Substitutions in an antibody Fv designed against a UDP-glucose/GDP-mannose dehydrogenase domain

The target is a bacterial UDP-glucose/GDP-mannose dehydrogenase N-terminal domain-containing protein.

Target sequence: MSITVAGTGYVGLVTGVCLAELGHQVTCIDIQEEKIETLQAGHSPIYEPGLEPLLQNNLSSGRLDFTTDSQSAHK

Starting Fv, numbered sequentially along each chain: VH: QVQLVQSGAEVKKPGASVKVSCKASGFTSKAYRMHWVRQAPGQRLEWMGWILPSLDYTIYDAKFQGRVTITRDTSASTAYMELSSLRSEDTAVYYCARLSASTRGLDVWGQGTLVTVSS VL: DIVMTQSPDSLAVSLGERATINCKSSQSLLYGINLRKYLAWYQQKPGQPPKLLIYWASTRASGVPDRFSGSGSGTDFTLTISSLQAEDVAVYYCKQGQLYVTFGGGTKVEIK

In silico complex, binder last:
């Protein structure tokens, strides 16, 4: 199931990672390009125990992706 | 205008180290993952790792873990790749390349740096 | 480790004819849409660095002629040159990976 999460603040990021861990195909969208670059590199901008390993695993598997709105139009 | 310019060719002896520089111009380089890829004569491209300069955050291919160190100087818009304990099979052209978040591709490449390892 | 297998290793094609290059991933792409976003093709001419041709599996990079097209899904991806030109003689590489990058072994394209 494909899910789009708007925003990559604390709630959006944690929600996106958790949905991906549950097996959903998740795309998180934010307008902040630097934040998207950081997340695409597998680095969490927030400290939450256990989040960064889950982020990296779900990026590598393809369950999770981060993009700006304009990039999401490429599908 | 957007370009990556690498340091010049090097000749090294086995057991030495080499440090190749990659200077960026025409874009805000600290925000792009900078990859290093090498190619031995007549061989395939071989990915070595990358750095995200803004965070000094690196990932390396397992083959090079322990021998490669990728660093940056953000004030000089320059990335570096250092390979230690050189062997003759490390003779290759070493490239830096920028990853674009929008294309997800290596869209700007340096000209390459030939490193020759010989006795 | 993900292995990207290209075939053929080399290909000889007459001018104006179609060249087809395949790239196969060893890993299942259950989440193919996201992994496809990192699938790219590069052209490398002798003595030059690689040049990005196709990104997102099927989108041509700026300045790349219409004769180049990319397609594929799942584990199988294809680069097609619909009408080979003399300047297309090169080695072509597929690449995949989000955090860890893997290049295919390359396919050398020559004029028959």
């Amino acid at each position: 199931m494909s899910i789009t999460v708007a925003g990559t603040g604390y709630v959006g990021l944690v929600t996106g990672v958790c949905l991906a861990e549950l097996g959903h195909q998740v795309t998180c969208i934010d307008i902040q390009e630097e934040k998207i670059e950081t997340l695409q590199a597998g680095h969490s901008p927030i400290y939450e125990p256990g989040l960064e390993p889950l982020l990296q695993n779900n990026l590598s598997s393809g369950r999770l992706d981060f993009t700006t709105d304009s990039q999401s139009a490429h599908k | 205008q957007v370009q990556l310019v690498q340091s010049g060719a090097e000749v090294k002896k086995p057991g030495a180290s080499v440090k190749v520089s990659c200077k960026a111009s025409g874009f805000t380089s600290k925000a792009y993952r900078m990859h290093w890829v090498r190619q031995a004569p007549g061989q395939r491209l071989e990915w070595m790792g990358w750095i995200l300069p803004s965070l000094d955050y690196t990932i390396y291919d397992a083959k090079f873990q322990g021998r490669v160190t990728i660093t940056r100087d953000t004030s000089a818009s320059t990335a570096y790749m250092e390979l230690s304990s050189l062997r003759s099979e490390d003779t290759a052209v070493y490239y830096c390349a920028r990853l674009s978040a929008s294309t997800r591709g290596l869209d700007v490449w340096g000209q390459g740096t030939l490193v020759t390892v010989s006795s | 480790d993900i292995v990207m297998t290209q075939s053929p290793d080399s290909l000889a094609v007459s001018l104006g004819e179609r060249a087809t290059i395949n790239c196969k991933s060893s890993q299942s792409l259950l989440y193919g849409i996201n992994l496809r976003k990192y699938l790219a093709w590069y052209q490398q001419k002798p003595g030059q660095p690689p040049k990005l041709l196709i990104y997102w599996a099927s989108t041509r990079a700026s300045g790349v002629p219409d004769r180049f097209s990319g397609s594929g899904s799942g584990t199988d991806f294809t680069l097609t040159i619909s009408s080979l030109q003399a300047e297309d003689v090169a080695v072509y590489y597929c690449k995949q990976g989000q955090l860890y990058v893997t290049f295919g072994g390359g396919t050398k394209v020559e004029i028959k």

All structures and binding effects described here are computed, not measured.

Variant 1. Heavy A101N, in CDR-H3, is predicted to be harmless, scoring level with the starting design. Ala101 only grazes target Glu37 and Gln40, whereas the longer, polar asparagine rests against Glu37 and hydrogen-bonds to it. The bond may do no more than repay the cost of taking these groups out of water. The substitution is not kept.

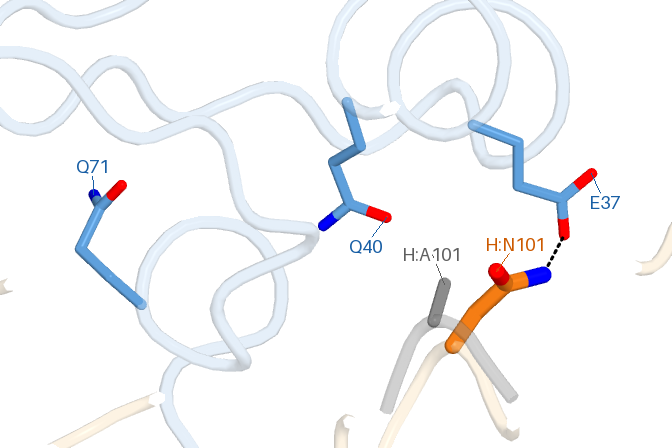
Heavy A101N near target Glu37, Gln40 and Gln71, with the old side chain in gray, the new one in orange and target residues in blue. Here and below, any dashes link polar atoms that lie close in one sampled model; only those that persist from model to model count as bonds in the text.

Variant 2. Light L35P, in CDR-L1, comes out far behind the starting design in the prediction. Leu35 has no consistent contact with the target, yet with proline the model cannot place the Fv reliably. Proline restricts the backbone and lacks an amide hydrogen, so it may distort the loop that presents light Tyr31, Asn34 and Lys37 to the target.

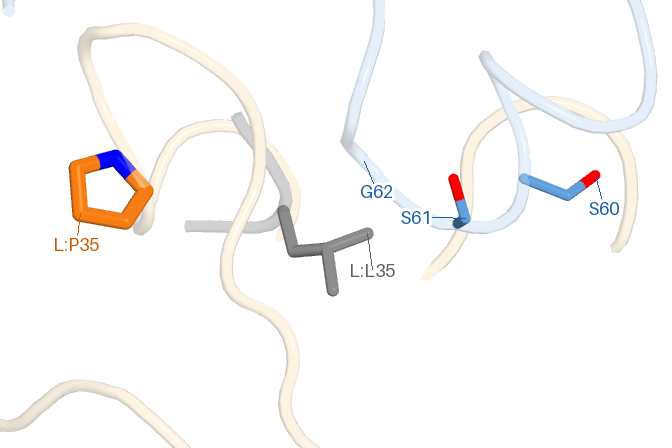
Light L35P overlaid on the earlier pose, near target Ser60, Ser61 and Gly62.

Variant 3. Light N34D, also in CDR-L1, is expected to give a much weaker binder than the starting design. Asn34 lies against target Gly62 and hydrogen-bonds to its backbone, while the variant has no dependable docked structure. Aspartate is similar in shape, but its side chain cannot donate a hydrogen bond to a backbone carbonyl. Its negative charge is probably also unwelcome near target Asp65.

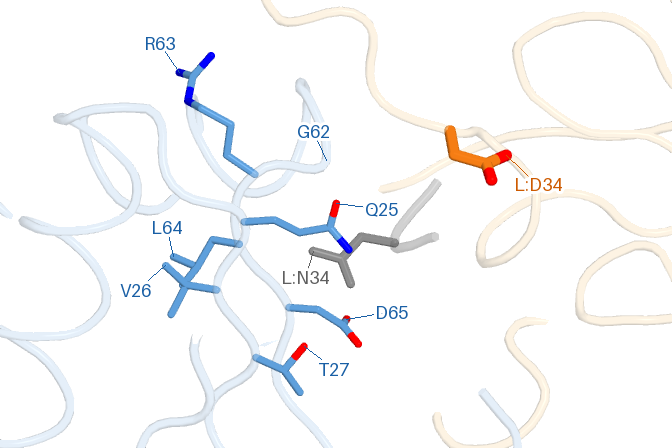
Light N34D overlaid on the earlier pose, with target Val26, Thr27, Gly62 and Asp65.

Variant 4. Heavy R33T, in CDR-H1, scores far below the starting design. Arg33 packs against target Ala41, at the end of a helix rich in glutamate, and with threonine the binding mode becomes uncertain. The short, neutral side chain presumably lacks both the reach to cover Ala41 and the charge to complement the helix.

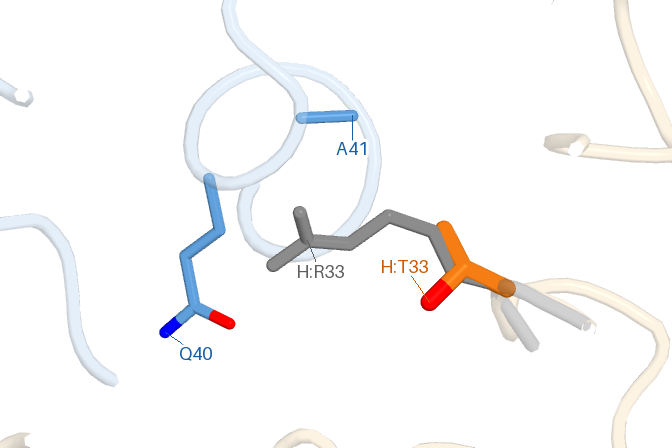
Heavy R33T overlaid on the earlier pose, beside target Gln40 and Ala41.

Variant 5. Heavy A31M, in CDR-H1, leaves the prediction essentially unchanged. Ala31 brushes target Glu37, and methionine extends to lie against Glu34. A charged surface residue probably offers little reward for added hydrophobic bulk. The starting design remains the best design so far.

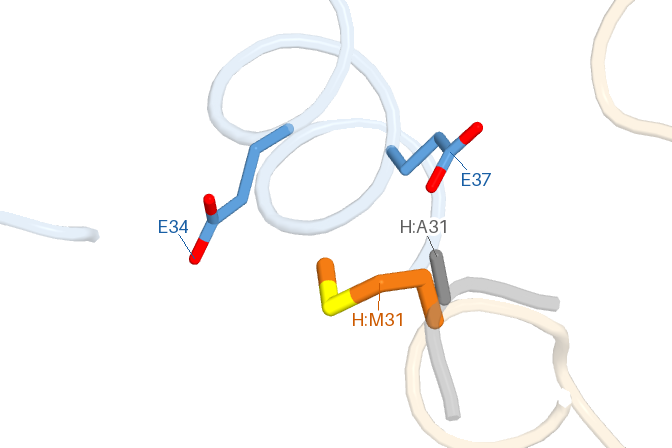
Heavy A31M beside target Glu34 and Glu37.

Variant 6. Heavy R104G, in CDR-H3, is predicted to be harmful. Arg104 forms a salt bridge with Asp65 on a strand of the target, and without this side chain the Fv is not docked with confidence. Loss of the charge pair is the simplest explanation, although glycine may also loosen the loop. Arginine is retained.

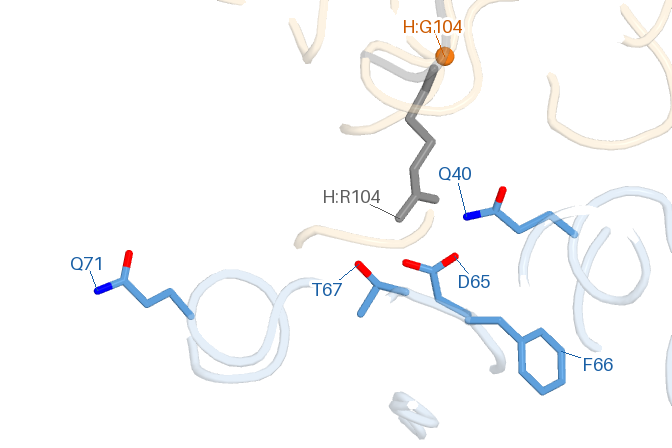
Heavy R104G near target Gln40, Asp65, Phe66 and Thr67.

Variant 7. Heavy S29R, in CDR-H1, comes out ahead of the starting design in the prediction. Ser29 makes no lasting contact, whereas arginine forms salt bridges with target Glu33 and Glu37. These glutamates lie about a turn apart on the same face of the helix, an arrangement likely to suit a long, positively charged side chain. This variant becomes the best design so far.

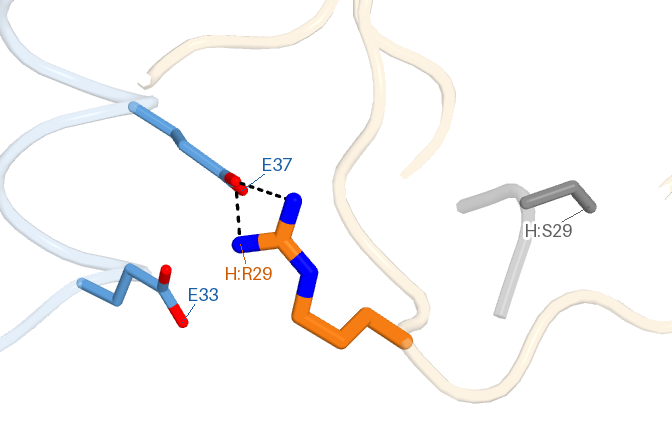
Heavy S29R with target Glu33 and Glu37, the earlier binder overlaid on the new pose.

Variant 8. Heavy T103Y, in CDR-H3, scores far below the S29R design. Thr103 does not engage the target consistently, while tyrosine packs against target Gln40 and hydrogen-bonds to its backbone. The backbones of heavy Lys30 and Ser102 also gain hydrogen bonds, to target Glu34 and Glu37 respectively. However, heavy Arg104 loses its salt bridge to target Asp65. The bulky ring may shift the interface toward the helix at the expense of that more valuable interaction, a reading consistent with variant 6.

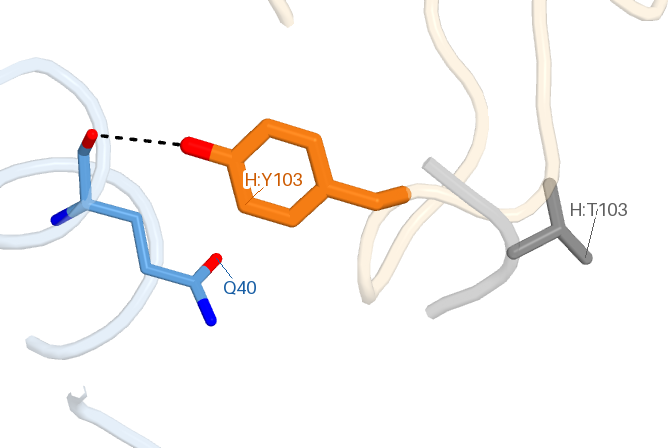
Heavy T103Y with target Gln40, the earlier binder overlaid on the new pose.

Variant 9. Heavy R29K is predicted to be harmless, with no clear difference from the best design so far. Lysine keeps the salt bridge to target Glu33 but not that to Glu37, and heavy Arg104 gains a hydrogen bond to target Thr67. The tie suggests that a long, positive side chain near Glu33 matters more than its exact bonding pattern. Arg29 stays.

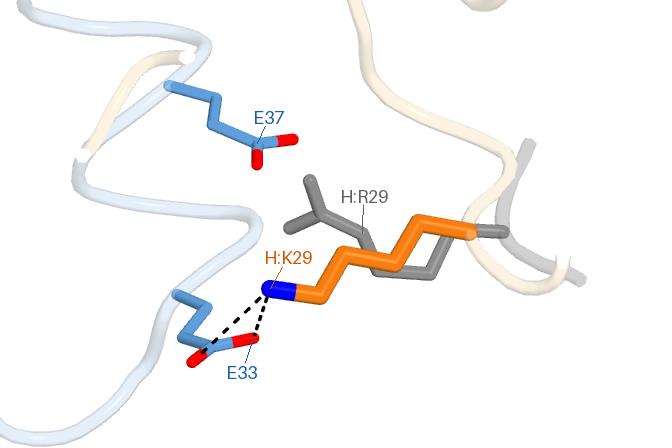
Heavy R29K beside target Glu33 and Glu37.

Variant 10. Light I33L, in CDR-L1, scores on a par with the S29R design. Isoleucine touches target Lys75, whereas leucine touches Gln25. Light Tyr31 gains packing and a hydrogen bond to the backbone of target Gly23, while light Tyr38 loses a hydrogen bond to target Asp65. The gains and losses appear to cancel, and the substitution is not carried forward.

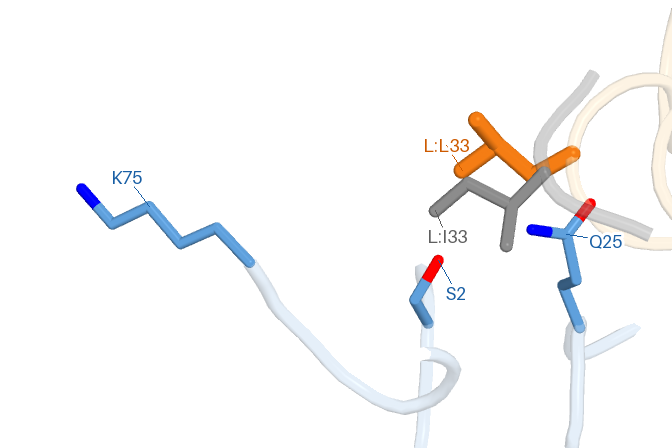
Light I33L near target Ser2, Gln25 and Lys75.

Variant 11. Heavy S102G, in CDR-H3, is expected to give a weaker binder than the best design so far. Ser102 has no persistent contact in that design, and glycine adds a hydrogen bond from its backbone to target Glu37. Meanwhile, light Tyr31 no longer packs against target Gln25. These contacts do not clearly explain the decline, which may reflect a more flexible loop.

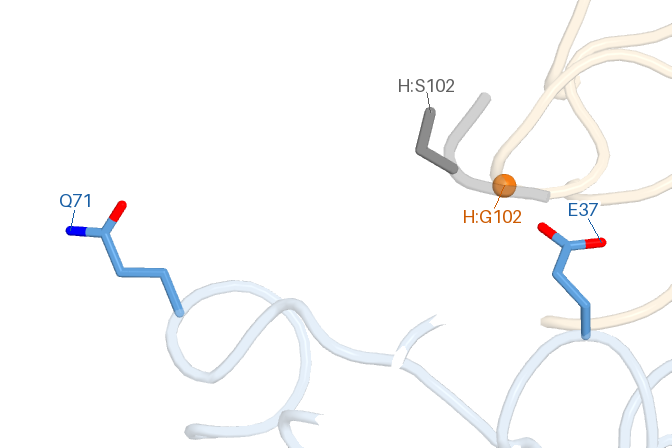
Heavy S102G near target Glu37 and Gln71.

Variant 12. Heavy R33T, now made in the S29R design, again comes out far behind in the prediction. Arg33 packs against target Ala41 as before, and threonine again leaves the complex without a reliable model. The extra positive charge at heavy position 29 apparently cannot stand in for Arg33.

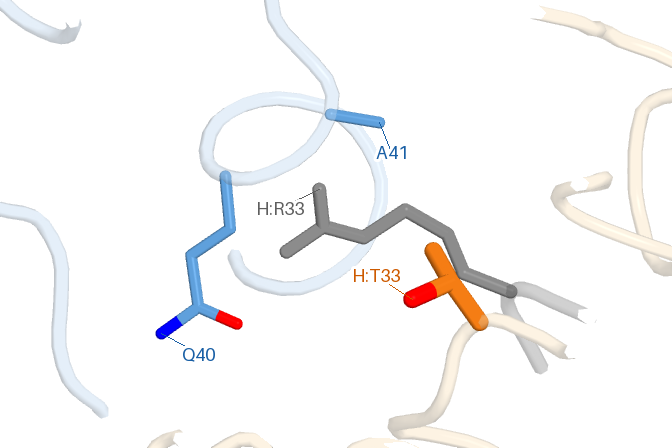
Heavy R33T in the S29R design, beside target Gln40 and Ala41.

Variant 13. Heavy Y57R, in CDR-H2, is predicted to be helpful. Tyr57 packs against target His43 and hydrogen-bonds to Gln56, and arginine exchanges these contacts for a hydrogen bond to the backbone of target Ala41. Exposed carbonyls at the C-terminal end of a helix are good partners for a positive donor, which may explain the gain. Heavy Arg33 also acquires a salt bridge to target Glu37, and light Tyr31 a hydrogen bond to the backbone of target Gly23. Heavy S29R+Y57R becomes the best design so far.

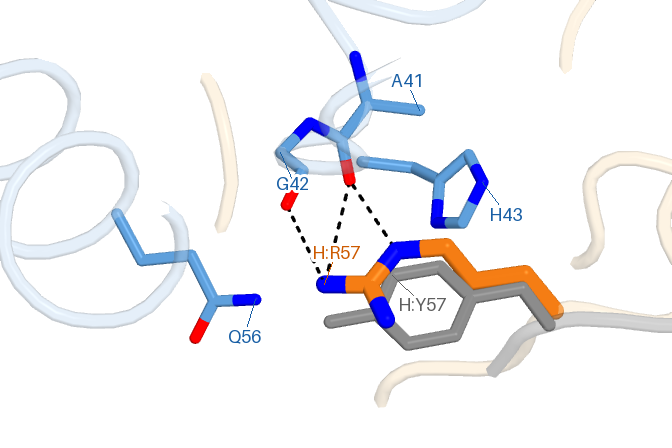
Heavy Y57R with target Ala41, Gly42, His43 and Gln56.

Variant 14. Heavy R57F scores below the S29R+Y57R design. Phenylalanine restores packing against target His43 but cannot hydrogen-bond to the Ala41 backbone. Heavy Arg33 loses its salt bridge and backbone hydrogen bond to target Glu37, and light Tyr31 loses its bond to target Gly23. Both aromatic residues thus trail arginine, suggesting that capping the helix is worth more here than covering His43. Arg57 is retained.

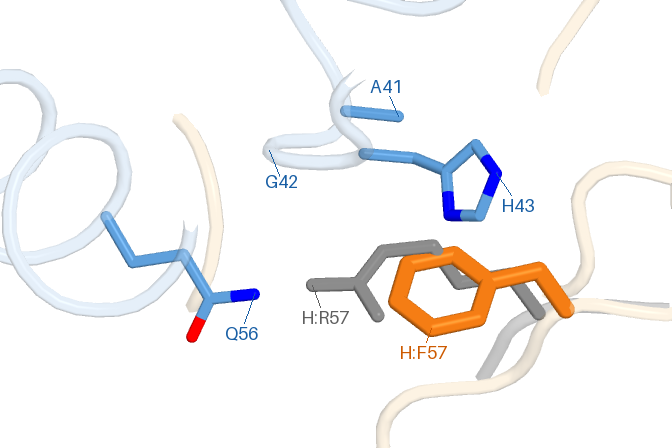
Heavy R57F with target Ala41, Gly42, His43 and Gln56.

Variant 15. Heavy A101Y, in CDR-H3, is expected to give a stronger binder than the best design so far. In that design the Ala101 backbone hydrogen-bonds to target Gln40. Tyrosine preserves this bond and also reaches target Glu33, packing against it and forming a hydrogen bond. Its length and polar tip may explain why it helps where asparagine did not, although the two were tested in different backgrounds. The substitution is kept.

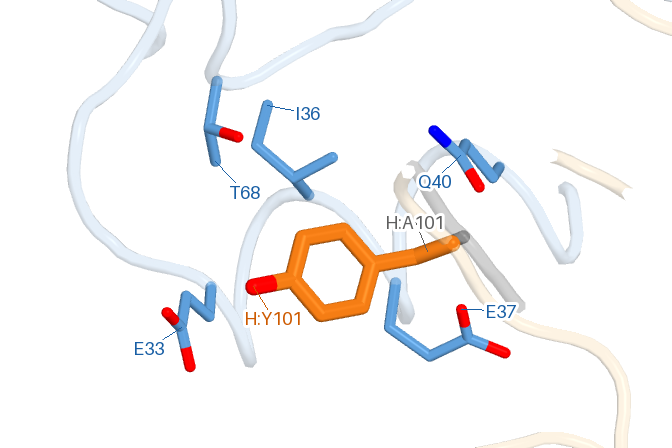
Heavy A101Y with target Glu33, Ile36, Glu37 and Gln40.

The best design overall is heavy S29R+Y57R+A101Y, with the light chain unchanged. It comes out far ahead of the starting design in the prediction, and its modelled interface is of moderate confidence.

Final Fv: VH: QVQLVQSGAEVKKPGASVKVSCKASGFTRKAYRMHWVRQAPGQRLEWMGWILPSLDRTIYDAKFQGRVTITRDTSASTAYMELSSLRSEDTAVYYCARLSYSTRGLDVWGQGTLVTVSS VL: DIVMTQSPDSLAVSLGERATINCKSSQSLLYGINLRKYLAWYQQKPGQPPKLLIYWASTRASGVPDRFSGSGSGTDFTLTISSLQAEDVAVYYCKQGQLYVTFGGGTKVEIK

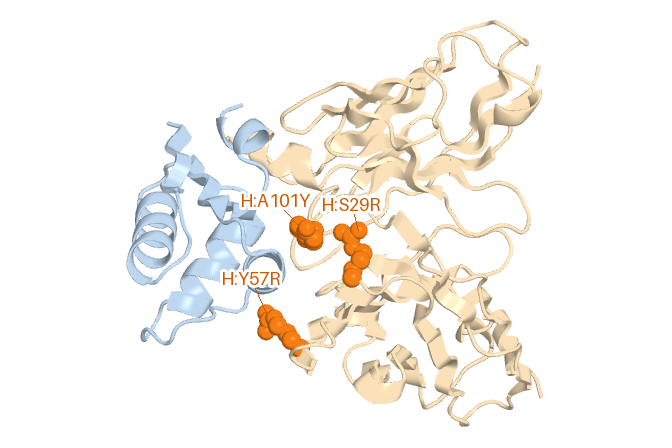
The final complex, with the target in pale blue, the Fv in pale orange and the side chains that differ from the start as orange spheres.

The predictions favor a binder that grips both the target's acidic helix, from Glu33 to Ala41, and its strand around Asp65. On the helix, they favor arginine at heavy 33 for Glu37 and Ala41, arginine at heavy 57 for the Ala41 backbone, and tyrosine at heavy 101 for Glu33. Arginine or lysine suits heavy 29, although its salt bridges are not among the final model's contacts. On the strand, they favor arginine at heavy 104 for Asp65 and the neutral donor asparagine at light 34 for the nearby Gly62 backbone. Light Lys37 also pairs with Asp65, and heavy Trp50 and light Leu99 pack against Ala41, but these positions were not varied.

The predictions disfavor shortening heavy Arg33 or Arg104, an acid at light 34, and an aromatic ring at heavy 57 or 103. They also disfavor proline at light 35 and glycine at heavy 102, where the original residues seem to matter for loop shape. New contacts appear to help only when the existing grip on both helix and strand is preserved.